# Substitutions in a minibinder against a putative bacterial acetyltransferase

The starting design is a helical minibinder of 89 residues that lies against its target, a putative bacterial acetyltransferase, mainly through helices 2 and 4. All structures and binding outcomes here come from computation, not experiment.

Target sequence, possibly a single domain: MVCKEGEIRIGDYSNIGTDCALLSETKIEIGRYVFLAGRCYLVAGGNHGFKDRETPIMFQPSLSKGGITVEEDVWLGASVTVLDGVVLGKGTVVGAASLVNRPIPPYSIAYGVPARRVQER

Starting binder: SKEEEKEYLKELKNLLEEMKEMEESVKEKAKAHILILDEMLKVSDNPLIKEIKKDLEEFIKELEKKGATEEVTRMLLNINRKEENLPYV

Predicted structure:
Amino acid sequence: MVCKEGEIRIGDYSNIGTDCALLSETKIEIGRYVFLAGRCYLVAGGNHGFKDRETPIMFQPSLSKGGITVEEDVWLGASVTVLDGVVLGKGTVVGAASLVNRPIPPYSIAYGVPARRVQER
Amino acid sequence: SKEEEKEYLKELKNLLEEMKEMEESVKEKAKAHILILDEMLKVSDNPLIKEIKKDLEEFIKELEKKGATEEVTRMLLNINRKEENLPYV
Repeated sequence: MVCKEGEIRIGDYSNIGTDCALLSETKIEIGRYVFLAGRCYLVAGGNHGFKDRETPIMFQPSLSKGGITVEEDVWLGASVTVLDGVVLGKGTVVGAASLVNRPIPPYSIAYGVPARRVQER
Repeated sequence: SKEEEKEYLKELKNLLEEMKEMEESVKEKAKAHILILDEMLKVSDNPLIKEIKKDLEEFIKELEKKGATEEVTRMLLNINRKEENLPYV
């Protein structure tokens, strides 16, 4: 677990698997009864603007998308990556080796690169 | 010490009560993971995926029979270790 400059909160009865990395420039909020299997990577930061063609991307201001929220009762399989701005809705299951780059509604079953909701639970 | 033992027993009671509340949710989520593995099998014939699916099926059966015993909890840990070796799909 790695905290950079932001806040990380983890609710009661949650389990963070081995070798997970939680990198927060703003916030990572993890609810109650959340299970992160091993090697998950949650990155709440590092978003730079790129529409200005005259300024290299790394020098454009970092744009926060509001951090990461993992709502209660979520289960991430091993090696899931979650990017800034994502809200994983209550009761969602994300398959192993997935990349989550946008919010996922509550009670979803999602997987892939990028992760897509394939079913409601 | 007696104080340390008392605190540990309190935490263990809370954990056991938590596991009871979560048992149905754990079974439902394990079934959801099986659905995901079935989707992966449509585009991959990696034998590890089949192995993990079989392990999850057995985990669900044992959880239903025995509850969240140490033995059954260890089954889940072993499943997660196998998942760490899955390639991206």

At one end of binder helix 2, S25 and K29 bond to target D73, and E28 pairs with target R121. Further along, A32, H33, I36 and E39 cover a largely nonpolar surface formed by target W75, V93, G95, I109 and Y111. Helix 4 sets L76 against target W75 and N80 against target F35, while helix 1 reaches target Y33 through E18.

Each mutant is made from the template, meaning the best design so far, and compared with it. All substitutions are in the binder.

## M40K

M40, in helix 2, has no stable contact with the target. The M40K mutant is predicted to engage the target more strongly than the starting design, and becomes the template.

K40 grazes target A96 and Y111. Elsewhere, binder L76 gains target F35 and N80 gains target A37, while E18 leaves target Y33. The lysine's own contacts are light, so the benefit may come partly from better seating of helix 4.

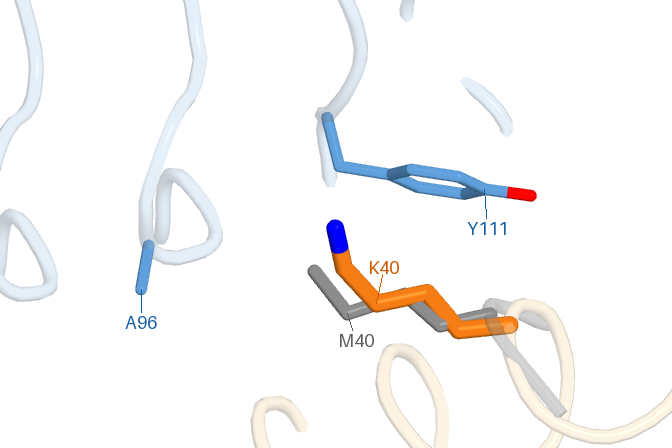
M40K beside target A96 and Y111, with the old side chain gray, the new one orange and target residues blue. In every panel, a dashed line is a polar contact in that particular model; some don't hold up in repeat predictions, and the text doesn't count them.

## E18D+A32Y+R81G

E18 in helix 1 now rests on target Y13, A32 in helix 2 meets target V93 and I109, and R81 in helix 4 has no lasting partner. Under E18D+A32Y+R81G, predicted affinity goes down sharply.

The mutant cannot be placed reliably on the target. A tyrosine may not fit where alanine sits so close to the target's strands, though the other substitutions could contribute.

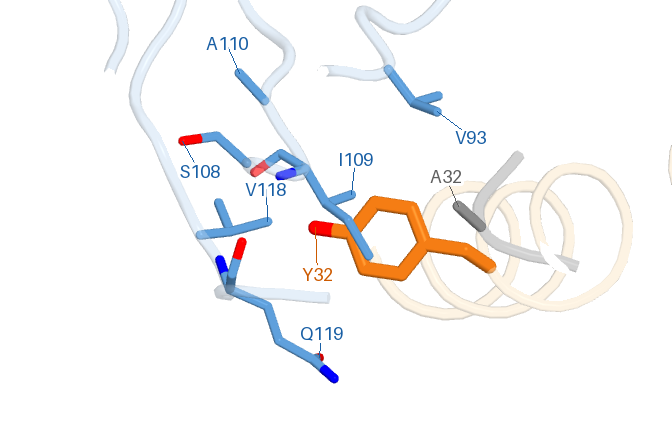
A32Y, overlaid on the template's pose, near target V93, I109 and Q119.

## S25T+N80Q

S25 in helix 2 hydrogen-bonds to target D73, and N80 in helix 4 lies against target F35 and A37. For S25T+N80Q, the computed strength of binding shrinks greatly.

No dependable complex emerges. Both substitutions keep polarity and add a carbon, which suggests that at least one site is sensitive to size or shape.

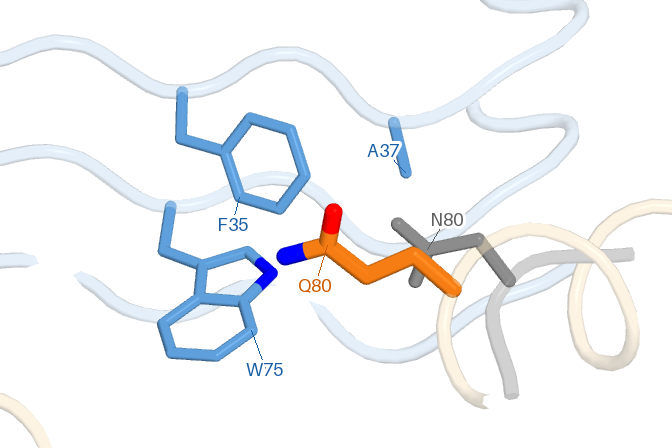
N80Q, overlaid on the template's pose, near target F35, A37 and W75.

## A30N+K40Q+Y88L

In helix 2, A30 brushes target W75 and K40 brushes target A96 and Y111. Binder loop residue Y88 covers target A97 and V113. The A30N+K40Q+Y88L mutant is modelled as a much weaker binder than the template.

Its placement is uncertain. Losing the helpful lysine, losing the aromatic ring and crowding target W75 with an amide are all plausible causes.

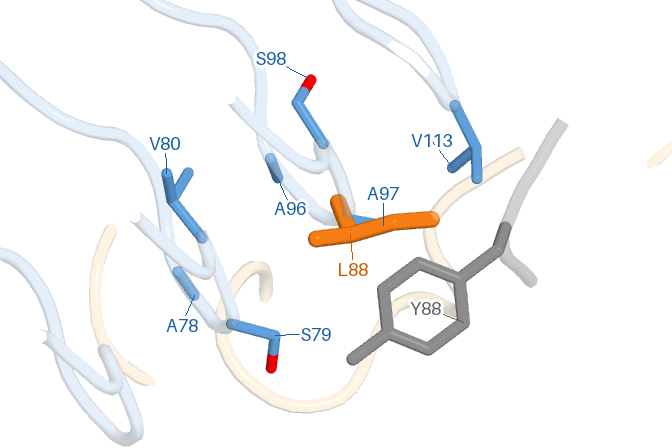
Y88L, overlaid on the template's pose, near target S79, A97 and V113.

## H33Q

H33, in helix 2, hydrogen-bonds to target W75 and sits against both that ring and target V93. The H33Q mutant's predicted affinity appears lower than the template's.

There is no trustworthy pose from which to read the glutamine's contacts. In this template, a flexible amide may be a poor replacement for the compact histidine ring.

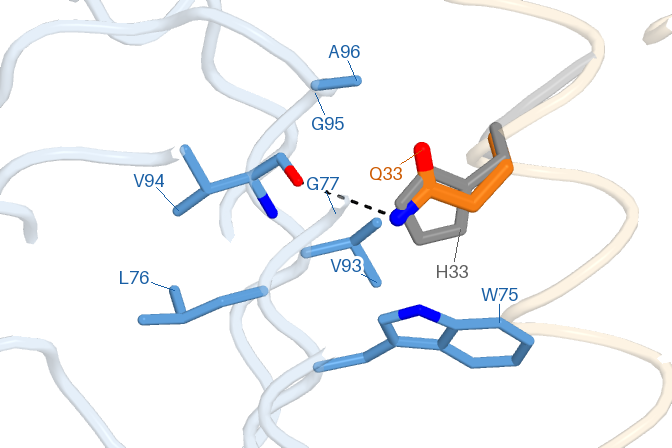
H33Q among target W75, V93, V94 and G95.

## Y8N+E39R

Y8 in helix 1 lies over target G17 and T18, and E39 in helix 2 leans on target Y111. The computed call on Y8N+E39R: worse.

The binding geometry is unresolved. Asparagine offers less surface than tyrosine, and arginine reverses the charge at position 39, so either could be responsible.

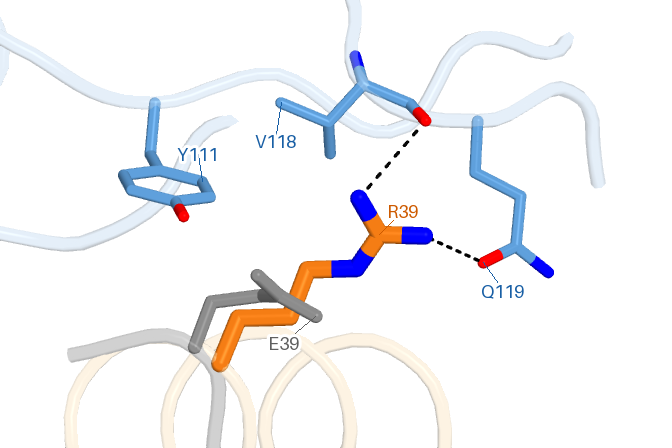
E39R near target Y111, V118 and Q119.

## K29D+N80W

K29 in helix 2 forms a salt bridge with target D73 and runs along target W75 and V93, close to the like charge of target R121. Binder N80 touches target F35 and A37. The K29D+N80W mutant is expected to engage the target far less strongly than the template.

It finds no convincing pose. Aspartate would face target D73 with a repelling charge, and tryptophan may be too large for position 80.

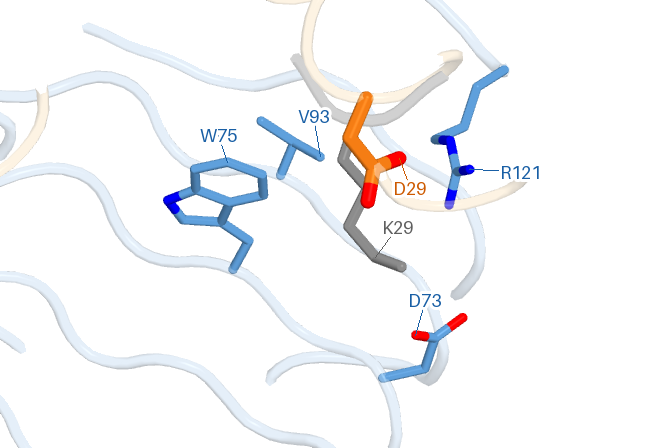
K29D, overlaid on the template's pose, near target D73, W75, V93 and R121.

## L12I+R81K

L12 in helix 1 contacts target F35, while R81 in helix 4 has no regular partner. Under L12I+R81K, modelled affinity goes down.

The mutant's contacts cannot be assigned. Isoleucine branches nearer the backbone than leucine and may fit target F35 less well, but its effect is not separated from that of R81K.

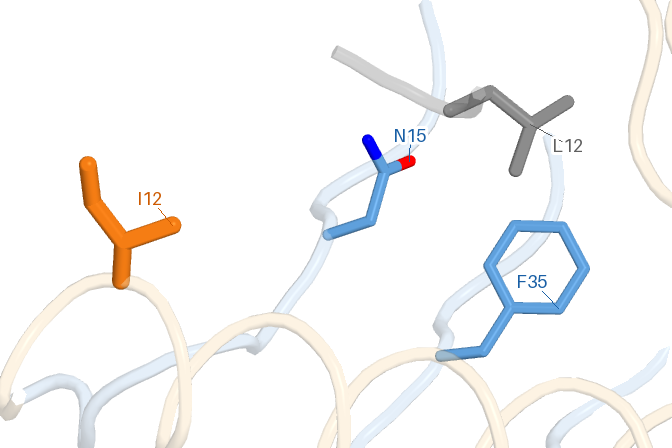
L12I, overlaid on the template's pose, near target N15 and F35.

## V26L

V26, in helix 2, only skims target W75. For V26L, the predicted strength of binding shrinks.

No reliable pose shows why. The longer leucine may crowd the tryptophan or disturb the binder's own packing.

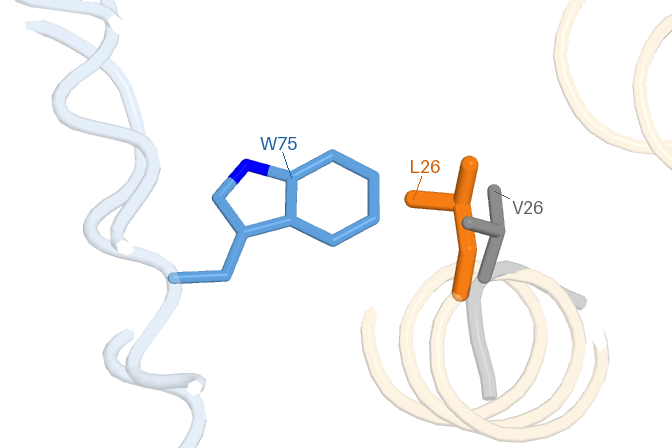
V26L beside target W75.

## K10R+E18S

Both positions lie in helix 1, where K10 makes no persistent contact and E18 rests on target Y13. The K10R+E18S mutant is predicted to be a stronger binder than the template, and both substitutions are carried forward.

R10 also lacks a stable partner, and S18 only grazes target Y13 and Y33. Binder K29 loses its packing against target D73, and Y88 loses target V113. These contacts do not explain the improvement.

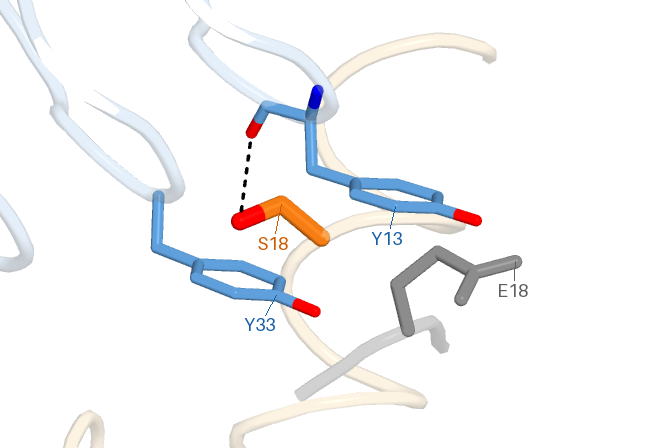
E18S beside target Y13 and Y33.

## E11Q+E21G+N80L

In helix 1, E11 lightly touches target N15, G17 and T18, and E21 lies on target Y33. N80 in helix 4 meets target A37 and hydrogen-bonds to the backbone of target G38. Computed affinity for E11Q+E21G+N80L appears lower than the template's.

Q11 gains a hydrogen bond to target T18, and neighboring binder residues bond to target S14 and N15. However, G21 loses target Y33, L80 trades its backbone bond for contact with target W75, and binder A30, L76 and E84 each lose packing. These losses, perhaps with glycine's loosening of the helix, seem to outweigh the new bonds.

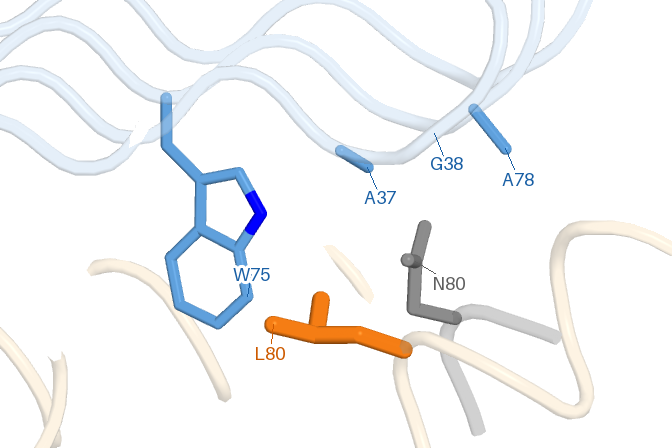
N80L among target A37, G38, W75 and A78.

## E39L+L76K+Y88F

E39 in helix 2 touches target Y111, L76 in helix 4 spans target F35 and W75, and Y88 in the loop meets target S79 and A97. The predicted call on E39L+L76K+Y88F: far worse.

The complex is poorly defined. Placing a charged lysine in the nonpolar site of L76 is a likely cost, although the other substitutions cannot be cleared.

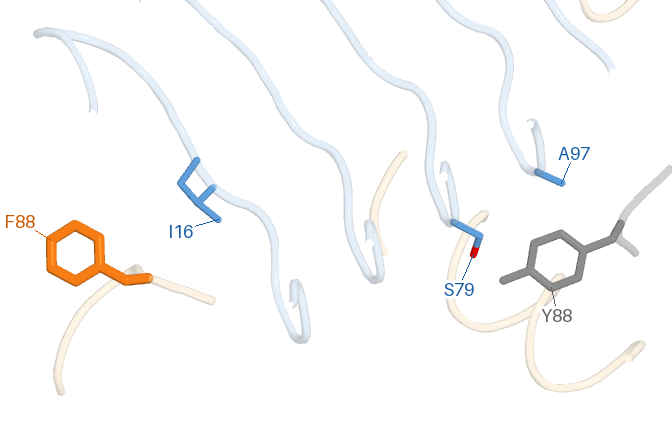
Y88F, overlaid on the template's pose, near target I16, S79 and A97.

## S18M+E84M

S18 in helix 1 skims target Y13 and Y33. E84 in helix 4 lies against target G38 and R39, its backbone bonding to the latter. The S18M+E84M mutant is modelled as engaging the target more strongly than the template, and replaces it.

M18 reaches target S14, Y33 and F35. M84 keeps the glutamate's contacts and adds target T18 and A78. Binder R10 and E11 now bond to the backbone of target I16 and T18 respectively, and binder N14 meets target N15. The flexible, nonpolar methionines probably fill space along the interface, though their separate shares are unknown.

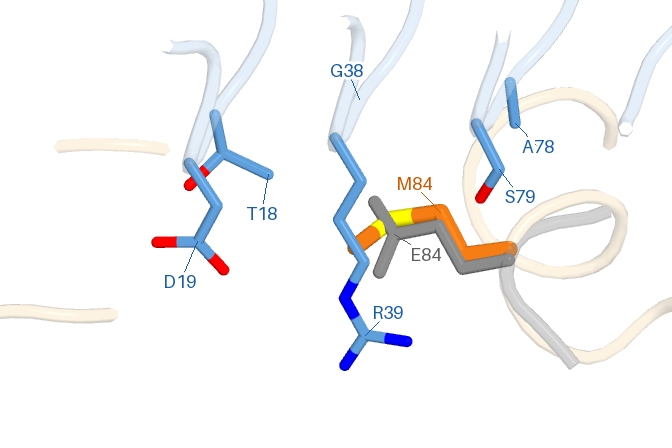
E84M among target T18, G38, R39 and A78.

## E11Q+L15V

In helix 1, E11 hydrogen-bonds to target N15 and the backbone of target T18 while covering target G17. Binder L15 touches target F35. Under E11Q+L15V, predicted affinity goes up, and this mutant becomes the template.

Q11 keeps the same partners, and V15 contacts target N15 as well as F35. Binder R81 and M84 lose target T18. A neutral amide, able to donate and accept hydrogen bonds, may suit this target loop. E11Q also appeared in a mutant predicted to be weaker, so it does not guarantee a gain.

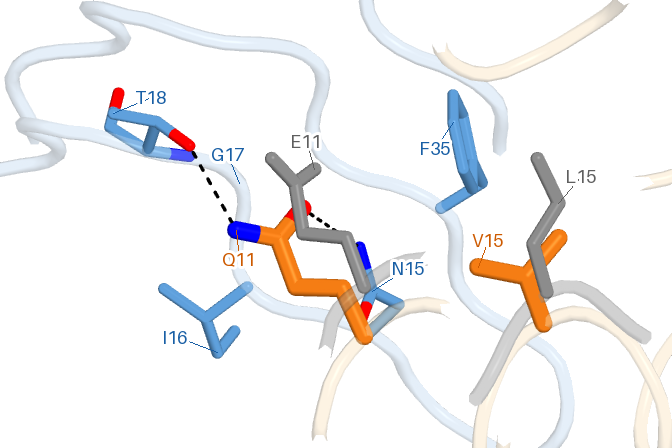
E11Q+L15V near target N15, G17, T18 and F35.

## L76Y+E83K

In helix 4, L76 sits against target F35 and W75, while E83 bonds to the backbone of target A78 and touches target A96. For L76Y+E83K, the expected strength of binding shrinks greatly.

No pose is credible. Tyrosine may overfill the leucine's site, and a lysine side chain cannot accept a hydrogen bond as glutamate can.

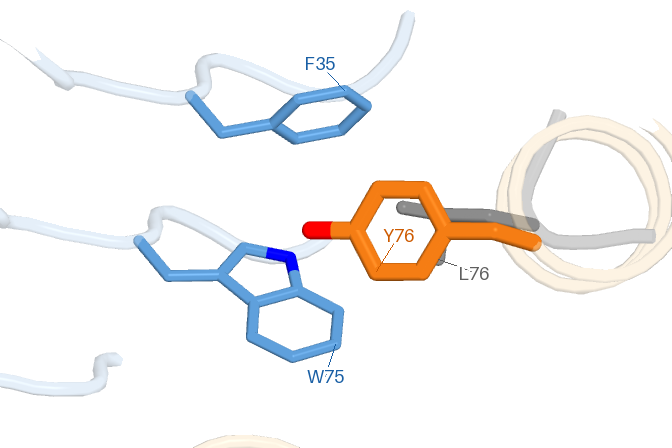
L76Y beside target F35 and W75.

## E21H

E21, in helix 1, rests against target Y13 and Y33. The E21H mutant is predicted to bind about as well as the template, and is not kept.

H21 touches the same tyrosines, while binder Y88 loses a contact with target V113. Position 21 apparently does not need a negative charge.

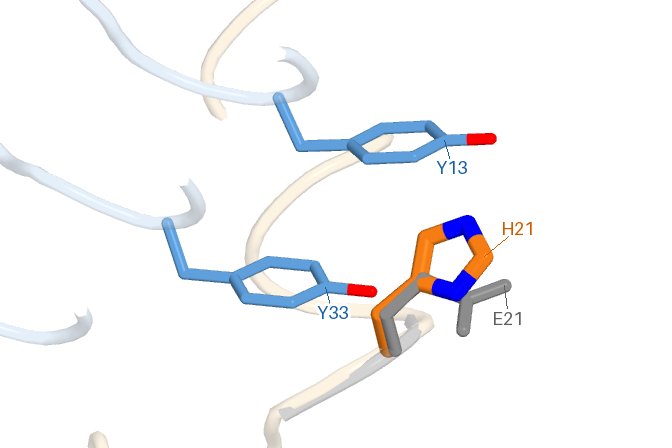
E21H beside target Y13 and Y33.

## E21K+M22K+H33Q

E21 contacts target Y13 and Y33, and M22, in the following loop, touches target Y33 and D73. H33 in helix 2 bonds to target W75 and also meets target V93. Computed affinity for E21K+M22K+H33Q appears higher than the template's, and all three are carried forward.

K21 keeps both tyrosines, and K22 keeps only target Y33. Q33 still lies on target W75 and V93, but its hydrogen bond goes to the backbone of target V94. Binder K29 gains a bond to the backbone of target D73.

H33Q alone lowered predicted affinity in an earlier template. Either its effect depends on its surroundings, or the lysines outweigh its cost, perhaps by adding positive charge near target D73.

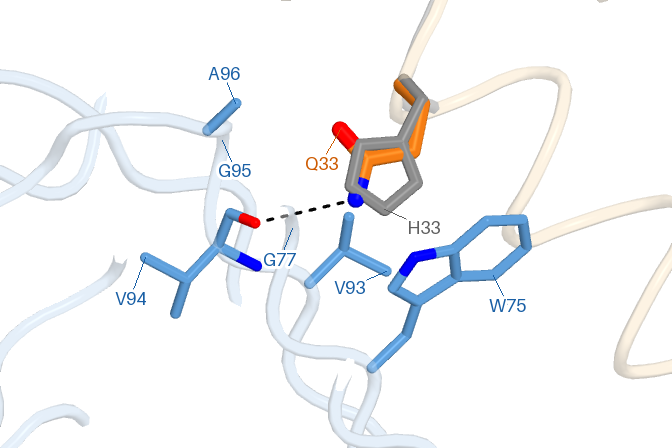
H33Q near target W75, V93 and V94.

## S25Y+I36Y

In helix 2, S25 hydrogen-bonds to target D73, and I36 covers target G95, I109 and Y111. The modelled call on S25Y+I36Y: far worse.

Y25 touches target D73 without bonding to it. Y36 gains a bond to the backbone of target A96 but leaves target I109. Binder K29 loses its salt bridge with target D73, A30 loses target W75, and N14 loses target N15. The bulky rings probably push helix 2 out of its close fit.

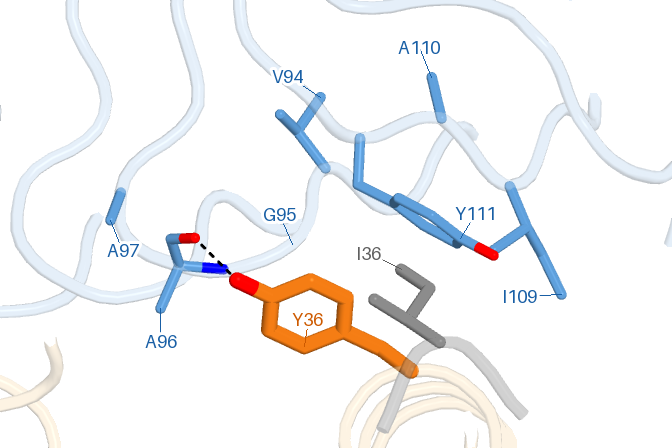
I36Y among target G95, A96, I109 and Y111.

## K10R+E11Q+L15V+E18M+E21K+M22K+H33Q+M40K+E84M

The best design overall is the template left by E21K+M22K+H33Q. It is predicted to bind far better than the starting design, and its interface is modelled with confidence.

Final binder: SKEEEKEYLRQLKNVLEMMKKKEESVKEKAKAQILILDEKLKVSDNPLIKEIKKDLEEFIKELEKKGATEEVTRMLLNINRKEMNLPYV

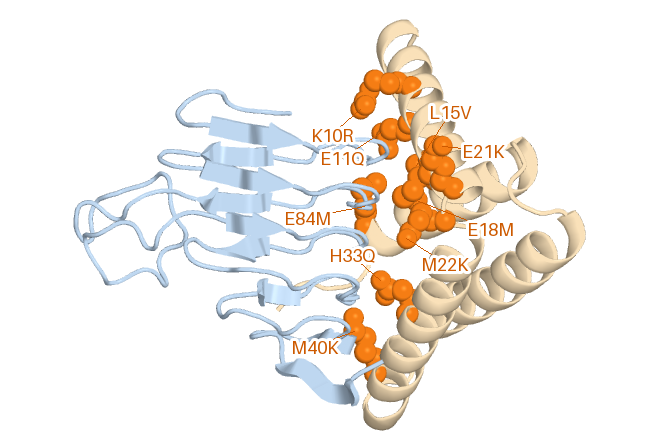
The final complex, with the target pale blue, the binder pale orange and side chains that differ from the start as orange spheres.

## What this target wants from a binder

The predictions favor a close-fitting helix 2, with small, polar S25 and positive K29 holding target D73. Small A32 and aliphatic I36 cover the target surface around V93 and I109. Lysine at position 40, beside target A96 and Y111, is the only substitution shown to help on its own. Position 33 takes a side chain that both packs against target W75 and hydrogen-bonds, with glutamine favored only in combination.

On helix 4, they favor leucine at 76 against target F35 and W75, compact asparagine at 80, and glutamate at 83 for the backbone of target A78. Methionines at 84 and 18 help as a pair. The rest of helix 1 does well with a hydrogen-bonding residue at 11, a nonpolar one at 15, and long side chains at 21 and neighboring 22 against target Y33.

The predictions disfavor extra bulk at binder positions 25, 26, 32, 36 and 80, charge reversal at 29 or 83, lysine or tyrosine at 76, and glycine at 21. Except for V26L, these cautions come from combined substitutions, so the blame on any one position remains an inference.